Client: The target is a bacterial four-helix bundle protein: MTNGEKPYDLEERTAQFGEAIIAFAKTIPVNPVTRRLIDQVVGAGTSVGANYCEADDAVSKKDFRHKISISKREAREAKFFLRMIAKAVPELKEEAKPLWQEAKELHLIFAKIYRG

The starting design is a 75-residue minibinder: QSLRDPSGYQRVIDRIIERYGDDPERALRELVRAARGMEPQPGRLLVANALLRLARESSPEMAARLRRIAEEYLN

Here is the predicted structure of the unmutated complex.
Amino acid sequence: MTNGEKPYDLEERTAQFGEAIIAFAKTIPVNPVTRRLIDQVVGAGTSVGANYCEADDAVSKKDFRHKISISKREAREAKFFLRMIAKAVPELKEEAKPLWQEAKELHLIFAKIYRG
Amino acid sequence: QSLRDPSGYQRVIDRIIERYGDDPERALRELVRAARGMEPQPGRLLVANALLRLARESSPEMAARLRRIAEEYLN
Repeated sequence: MTNGEKPYDLEERTAQFGEAIIAFAKTIPVNPVTRRLIDQVVGAGTSVGANYCEADDAVSKKDFRHKISISKREAREAKFFLRMIAKAVPELKEEAKPLWQEAKELHLIFAKIYRG
Repeated sequence: QSLRDPSGYQRVIDRIIERYGDDPERALRELVRAARGMEPQPGRLLVANALLRLARESSPEMAARLRRIAEEYLN
């Protein structure tokens, strides 16, 4: 009942972020400027959660920190590419803003986890 | 599951949100009070996450305040 959509569940939150990125990416017109940006934002956006899942399964503290560092980097990259997409397709700027804000927050969260 | 939470802090946070989520100022006060009784890890992280989620459902002024406080917990 309280499971699959709990916003306080970091695993669920990062999964929802990846899903929102995928949905957003489908709305981006494909042209020579955007083609690579789409690939990059989808890759970064979905990798945040994938690496967090691996961190959650880590068998050592060193392995955990390493996987967290990857999720941290991917969140920062997703934030960056969302900014690039907003520049390339200004009509999508308002749609990109909440994803940009979420990527920023996820980056801060993972930075804190990384520092311990 | 998410971060390791052996003391069950997420359940305390969930209860606060369930009871006070429609009153973000009250929810903020209760979350901060609860955080004082938590070990910083994972307590600060879990509280910060809750504050950020409240911000998304709050007025712009309250959201900005909640985000600033959450960022302090994350520093």

Where do they meet?

Consultant: The site is mostly helical. Target L108, I109 and I113 form a hydrophobic patch, bordered by acidic E102 and E105, basic R13, K104, K112 and R115, and a loop carrying Y8. The binder covers it mainly with helices 3 and 4. All structures and binding effects here are computed predictions, with no experimental measurements behind them.

Client: In binder helix 3, L45 rests on target I109 and I113, and L52 on target E105 and I109. Is the L45V/L52Y mutant a stronger binder, a weaker one, or unchanged?

Consultant: Stronger, by prediction, so it becomes the working design. The pose shifts: V45 meets target Y8 and I113, while binder Y52 keeps leucine's partners and adds target R13. Binder Y9, M38 and P42 also reach target P7. Tyrosine's ring and polar tip may suit this boundary between hydrophobic and charged surface, though either mutation could be responsible.

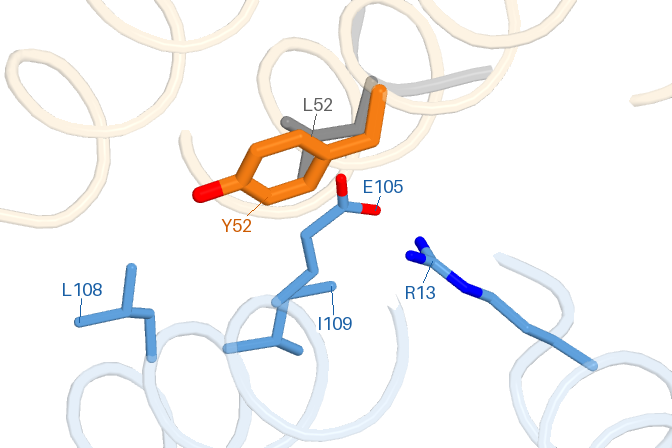
L52Y is shown with the old side chain gray, the new one orange, and target R13, E105, L108 and I109 blue. In every panel, a dashed line is a polar contact in that particular model; the discussion ignores those that don't recur across predictions.

Client: A35 in helix 2 has no steady target contact, while E71 in helix 4 forms a salt bridge with target K104 and touches L108. Rate A35L/E71D as positive, negative or null for affinity.

Consultant: Negative, most likely, in the model. L35 makes no lasting contact and D71 keeps both partners, but the binder shifts and loses three residues' packing against target P7. Either added bulk or the shorter acid might cause that movement.

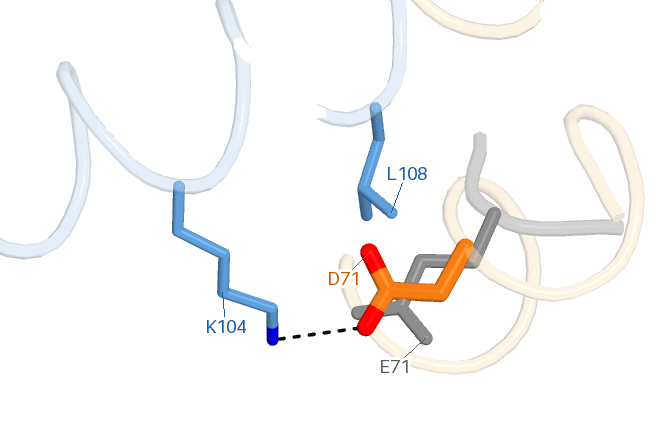
E71D is shown beside target K104 and L108.

Client: Y9 in helix 1 touches target P7, and R67 in helix 4 lies against target Q101 and pairs with E105. What is the binding consequence of Y9N/R67S?

Consultant: Greatly reduced predicted binding, with no reliable pose. Serine has neither arginine's reach nor its charge, so the lost salt bridge is a plausible contributor.

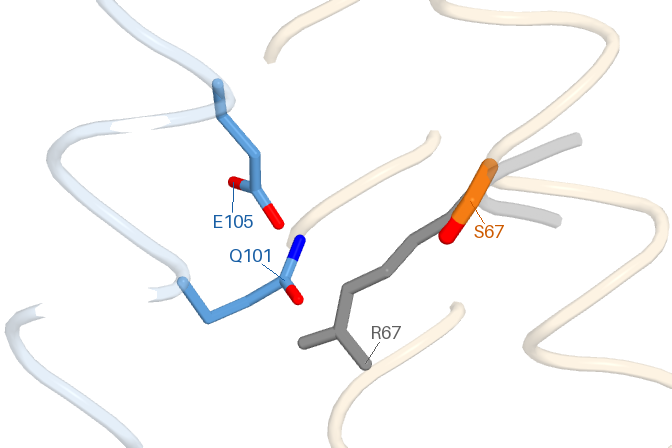
R67S is overlaid on the earlier pose near target Q101 and E105.

Client: Y9R/Y52N replaces the binder tyrosines that touch target P7 and target R13, E105 and I109, respectively. Stronger, weaker or unchanged?

Consultant: Predicted to be far weaker, and the binder cannot be placed with confidence. Asparagine probably covers too little of the surface under the ring, though R9 may also matter.

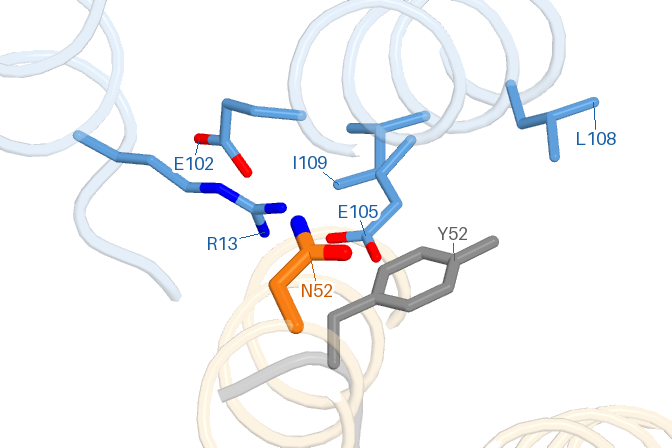
Y52N is overlaid on the earlier pose near target R13, E102, E105, L108 and I109.

Client: Y9M/Y52A puts nonpolar residues at those same contacts. How does it rate?

Consultant: Strongly negative for computed affinity, again without a dependable pose. Alanine would leave a gap over target I109, suggesting that size matters there, but position 9 changes too.

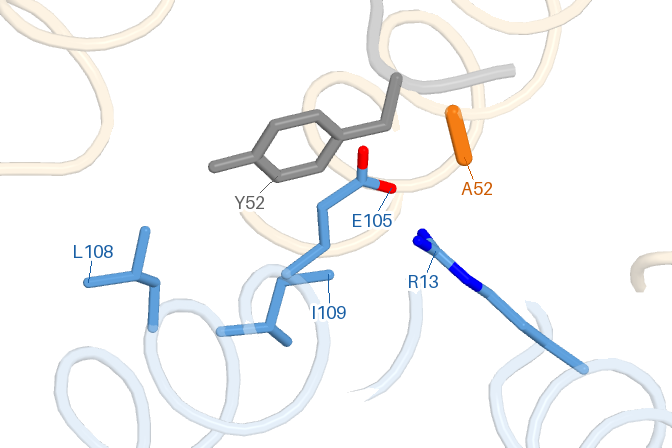
Y52A is overlaid on the earlier pose near target R13, E105, L108 and I109.

Client: In helix 3, V45 contacts target Y8 and I113, and N49 hydrogen-bonds to target R13. What follows from V45L/N49I?

Consultant: Sharply reduced binding is expected, and no clear arrangement emerges. Isoleucine's side chain cannot make that hydrogen bond. Since the starting design accommodates L45, N49I is the likelier cause, although it is not tested alone.

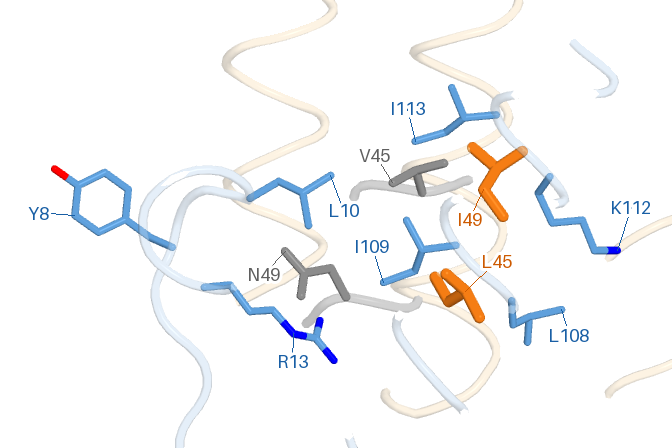
V45L/N49I is shown among target Y8, L10, R13, L108, I109, K112 and I113.

Client: Neither L31 nor A35, both in helix 2, steadily touches the target. Which bin does L31I/A35V fall into?

Consultant: Much weaker, as modelled, with no trustworthy pose. Target contacts don't explain it. Both new side chains branch next to the backbone, which could disturb the helix or the binder's internal packing.

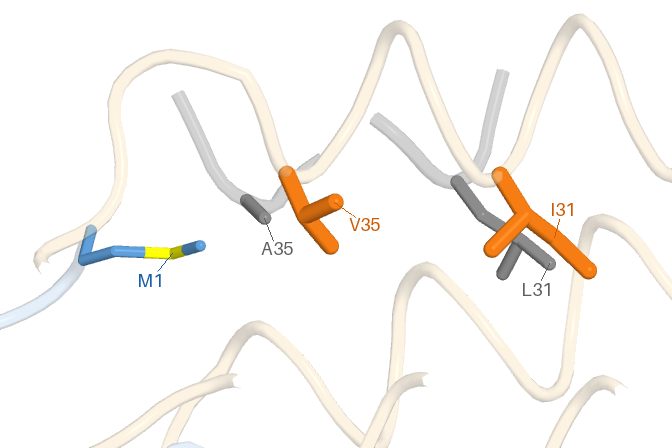
L31I/A35V is overlaid on the earlier pose, with target M1 drawn.

Client: R44 in helix 3 sits near the like charge of target K112, and N49 bonds to target R13. Is R44Y/N49Y positive, negative or null?

Consultant: Heavily negative, the prediction says, leaving the placement uncertain. Any relief of charge repulsion may be outweighed by crowding a large ring into asparagine's small polar site.

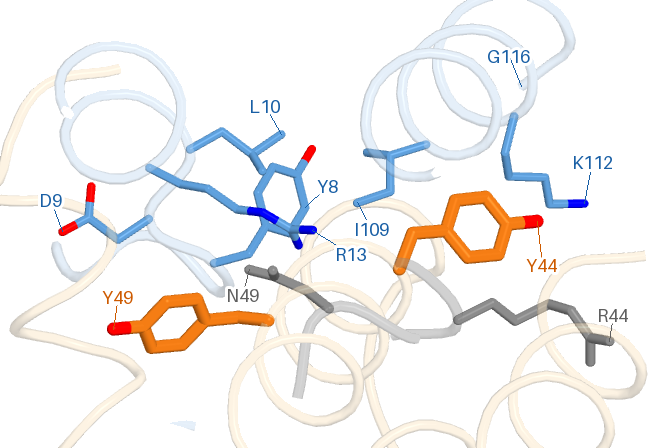
R44Y/N49Y is overlaid on the earlier pose near target Y8, R13, I109 and K112.

Client: V45A/N49Q shortens the side chain on target Y8 and I113 and lengthens the one bonded to target R13. Summarise the effect.

Consultant: Reduced binding in the model. The pose moves, A45 only grazes target K112 and I113, and Q49 lies on target I109 without the R13 bond. Packing on target P7 is lost too. Side-chain length seems to matter here, even when the amide is kept.

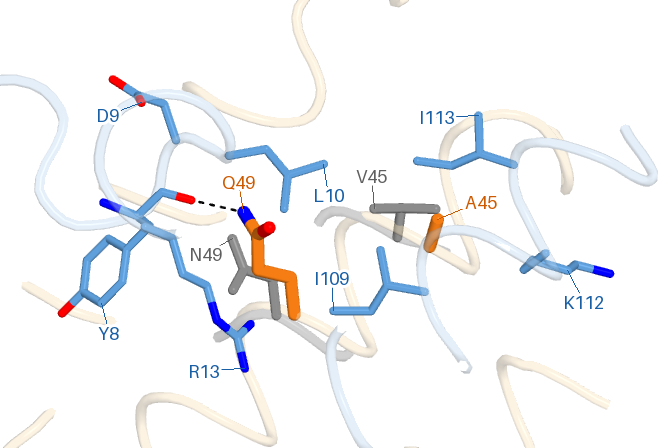
V45A/N49Q is shown among target Y8, R13, I109, K112 and I113.

Client: Binder G8, in a loop, has no regular partner, while E71 meets target K104 and L108. How would you sort G8E/E71D?

Consultant: Essentially no predicted change, so the working design stays. E8 finds no partner, and D71 keeps the salt bridge but leaves target L108. With some contacts on target P7 also gone, these edge interactions look fairly dispensable.

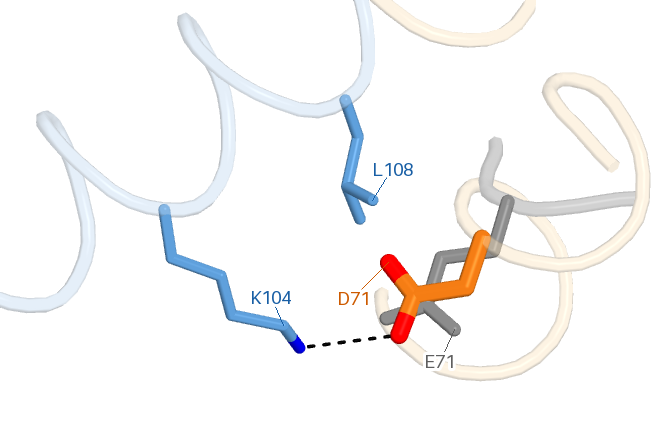
E71D is shown with target K104 and L108.

Client: Y9 touches target P7, and the binder's terminal N75 hydrogen-bonds through its backbone to target K112. What is your rating for Y9Q/N75Q?

Consultant: Positive, most likely, for predicted affinity, and this becomes the working design. Q9 has no steady contact, Q75 keeps the backbone bond, and a shift brings V45 against target K112. Neither new side chain explains the gain directly, but binder Y9 is evidently not essential.

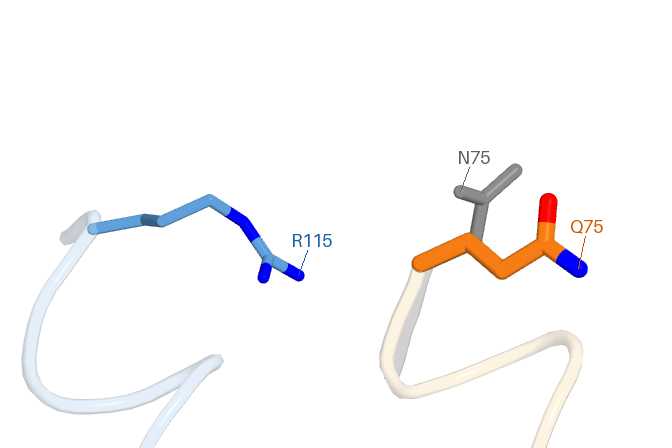
N75Q is shown near target R115.

Client: Loop residue Q41 rests on target G116, and binder Y52 spans target R13, E105 and I109. What does Q41H/Y52H do to binding?

Consultant: Computed binding drops steeply, with no convincing pose. Histidine's smaller, more polar ring may be a poor substitute for tyrosine, though the loop mutation could share the blame.

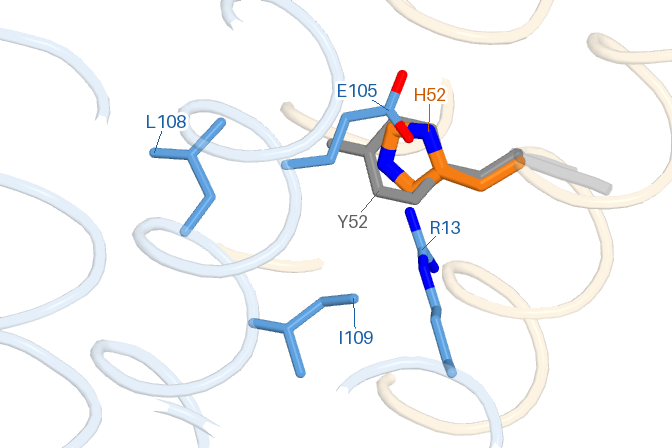
Y52H is overlaid on the earlier pose near target R13, E105, L108 and I109.

Client: In helix 4, E71 meets target K104 and L108. L74 nestles among target L108, I109 and K112, its backbone bonding to R115. Is E71W/L74V stronger, weaker or the same?

Consultant: Far weaker by prediction, and its contacts cannot be assigned. Tryptophan gives up the salt bridge, while valine probably reaches less far into the hydrophobic patch.

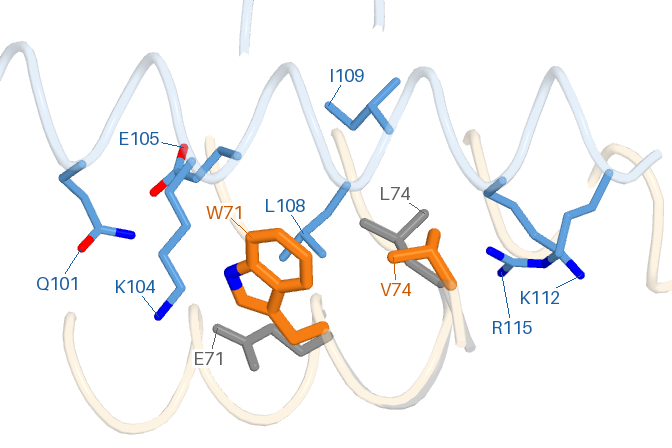
E71W/L74V is overlaid on the earlier pose near target K104, L108, I109, K112 and R115.

Client: R44 now just brushes target K112, and R67 engages target Q101 and E105. Rate R44Y/R67T.

Consultant: Very negative in the model, with no settled pose. Like serine earlier, threonine cannot form a salt bridge with target E105. That suggests R67 matters, although both mutants carry a second change.

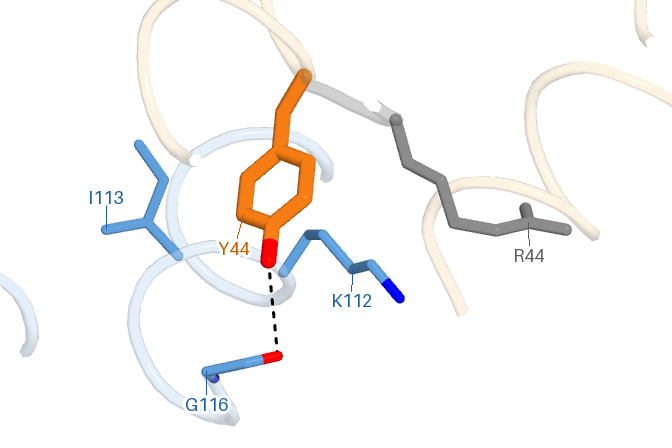
R44Y is shown beside target K112, I113 and G116.

Client: N49E/L74V alters the hydrogen-bond partner of target R13 and the leucine on target L108, I109 and K112. What is the consequence?

Consultant: Much reduced binding is predicted, without a credible pose. Glutamate could in principle pair with arginine, but it may be too long here, or the smaller V74 may cancel any benefit.

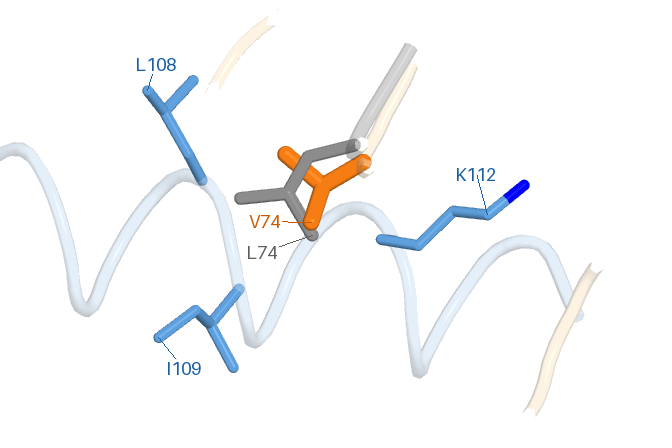
L74V is overlaid on the earlier pose near target L108, I109 and K112.

Client: In helix 1, Q9 has no stable contact and Q10 skims target Y8. Where does Q9Y/Q10R belong?

Consultant: Among the weaker binders, as computed. The pose shifts, and neither new residue holds on to the target, so restoring tyrosine does not restore its contact with target P7. The contacts offer little explanation for the decline.

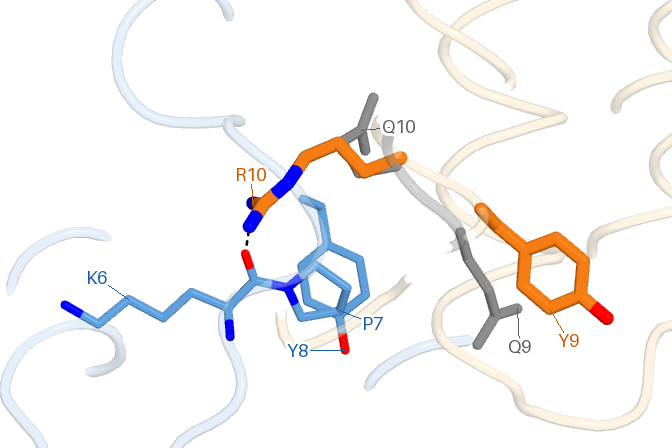
Q9Y/Q10R is shown near target K6, P7 and Y8.

Client: R44 lightly touches target K112, and N49 bonds to target R13. How do you rate R44E/N49D?

Consultant: Strongly negative for predicted affinity, with no well-defined pose. Two acids facing two bases look attractive, but charge matching is apparently not enough. Aspartate keeps asparagine's size, so the neutral amide itself may matter, unless E44 is responsible.

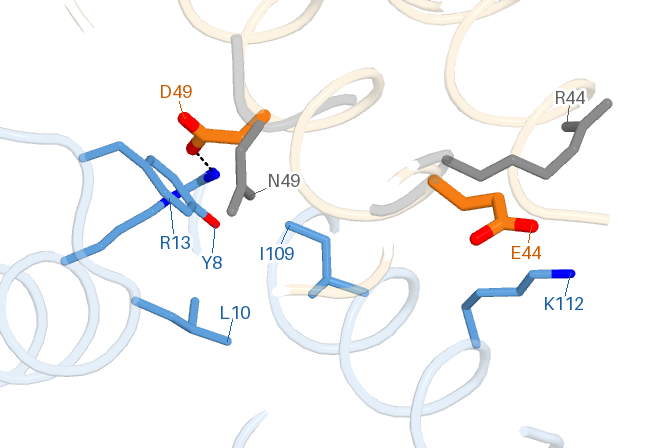
R44E/N49D is shown among target Y8, L10, R13, I109 and K112.

Client: E57 in helix 3 has no persistent contact, and the backbone of Q75 bonds to target K112. Summarise the effect of E57T/Q75E.

Consultant: Enhanced binding is predicted, and both mutations join the working design. T57 stays off the interface and E75 keeps the backbone bond, while a shift brings binder S2 onto target D56 and binder L3 onto target I113. An acid near target K112 and R115 may help, but no new salt bridge appears, and the two mutations cannot be separated.

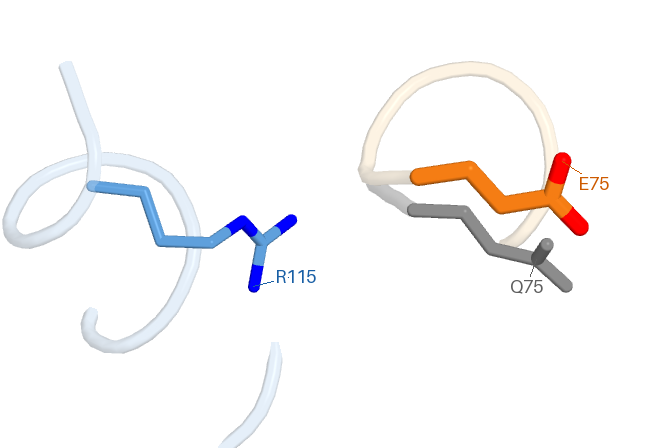
Q75E is shown near target R115.

Client: Which design ranks highest overall?

Consultant: That one, carrying Y9Q/L45V/L52Y/E57T/N75E relative to the start. Its predicted binding is far better than the starting design's, and its interface is modelled with confidence. The sequence is: QSLRDPSGQQRVIDRIIERYGDDPERALRELVRAARGMEPQPGRVLVANALYRLARTSSPEMAARLRRIAEEYLE

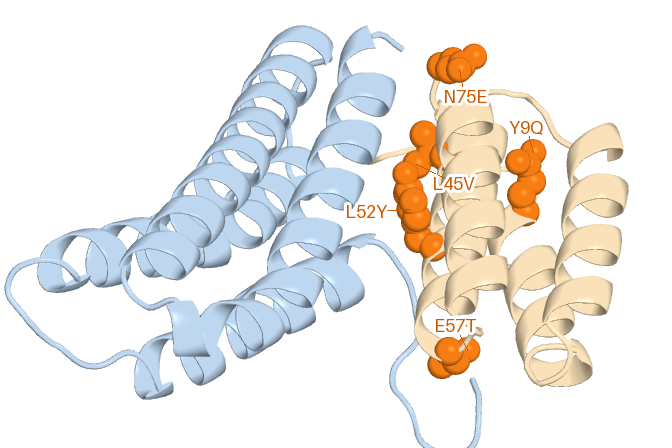
The whole final complex is shown with the target pale blue, the binder pale orange, and side chains that differ from the start as orange spheres.

Client: So what does this target want from a binder?

Consultant: The predictions favor a closely fitted hydrophobic centre with specific polar contacts around it. On binder helix 3, that means a compact valine at 45 against target K112 and I113, asparagine at 49 bonding to target R13, and tyrosine at 52 across target R13, E105 and I109. On helix 4, they favor leucine at 74 on target L108 and I109.

Around that centre, binder R56, R67 and E71 pair with target E102, E105 and K104, respectively, though no mutant tests R56. Position 75 bonds through its backbone and accepts an amide or an acid, and position 9 needs no aromatic ring.

The predictions argue against replacing N49, shrinking 52 or 74, removing the charge at 67, or putting beta-branched residues at 31 and 35 together. Every mutant changes two positions, so these preferences are inferences, firmest where several substitutions agree, as at 49 and 52.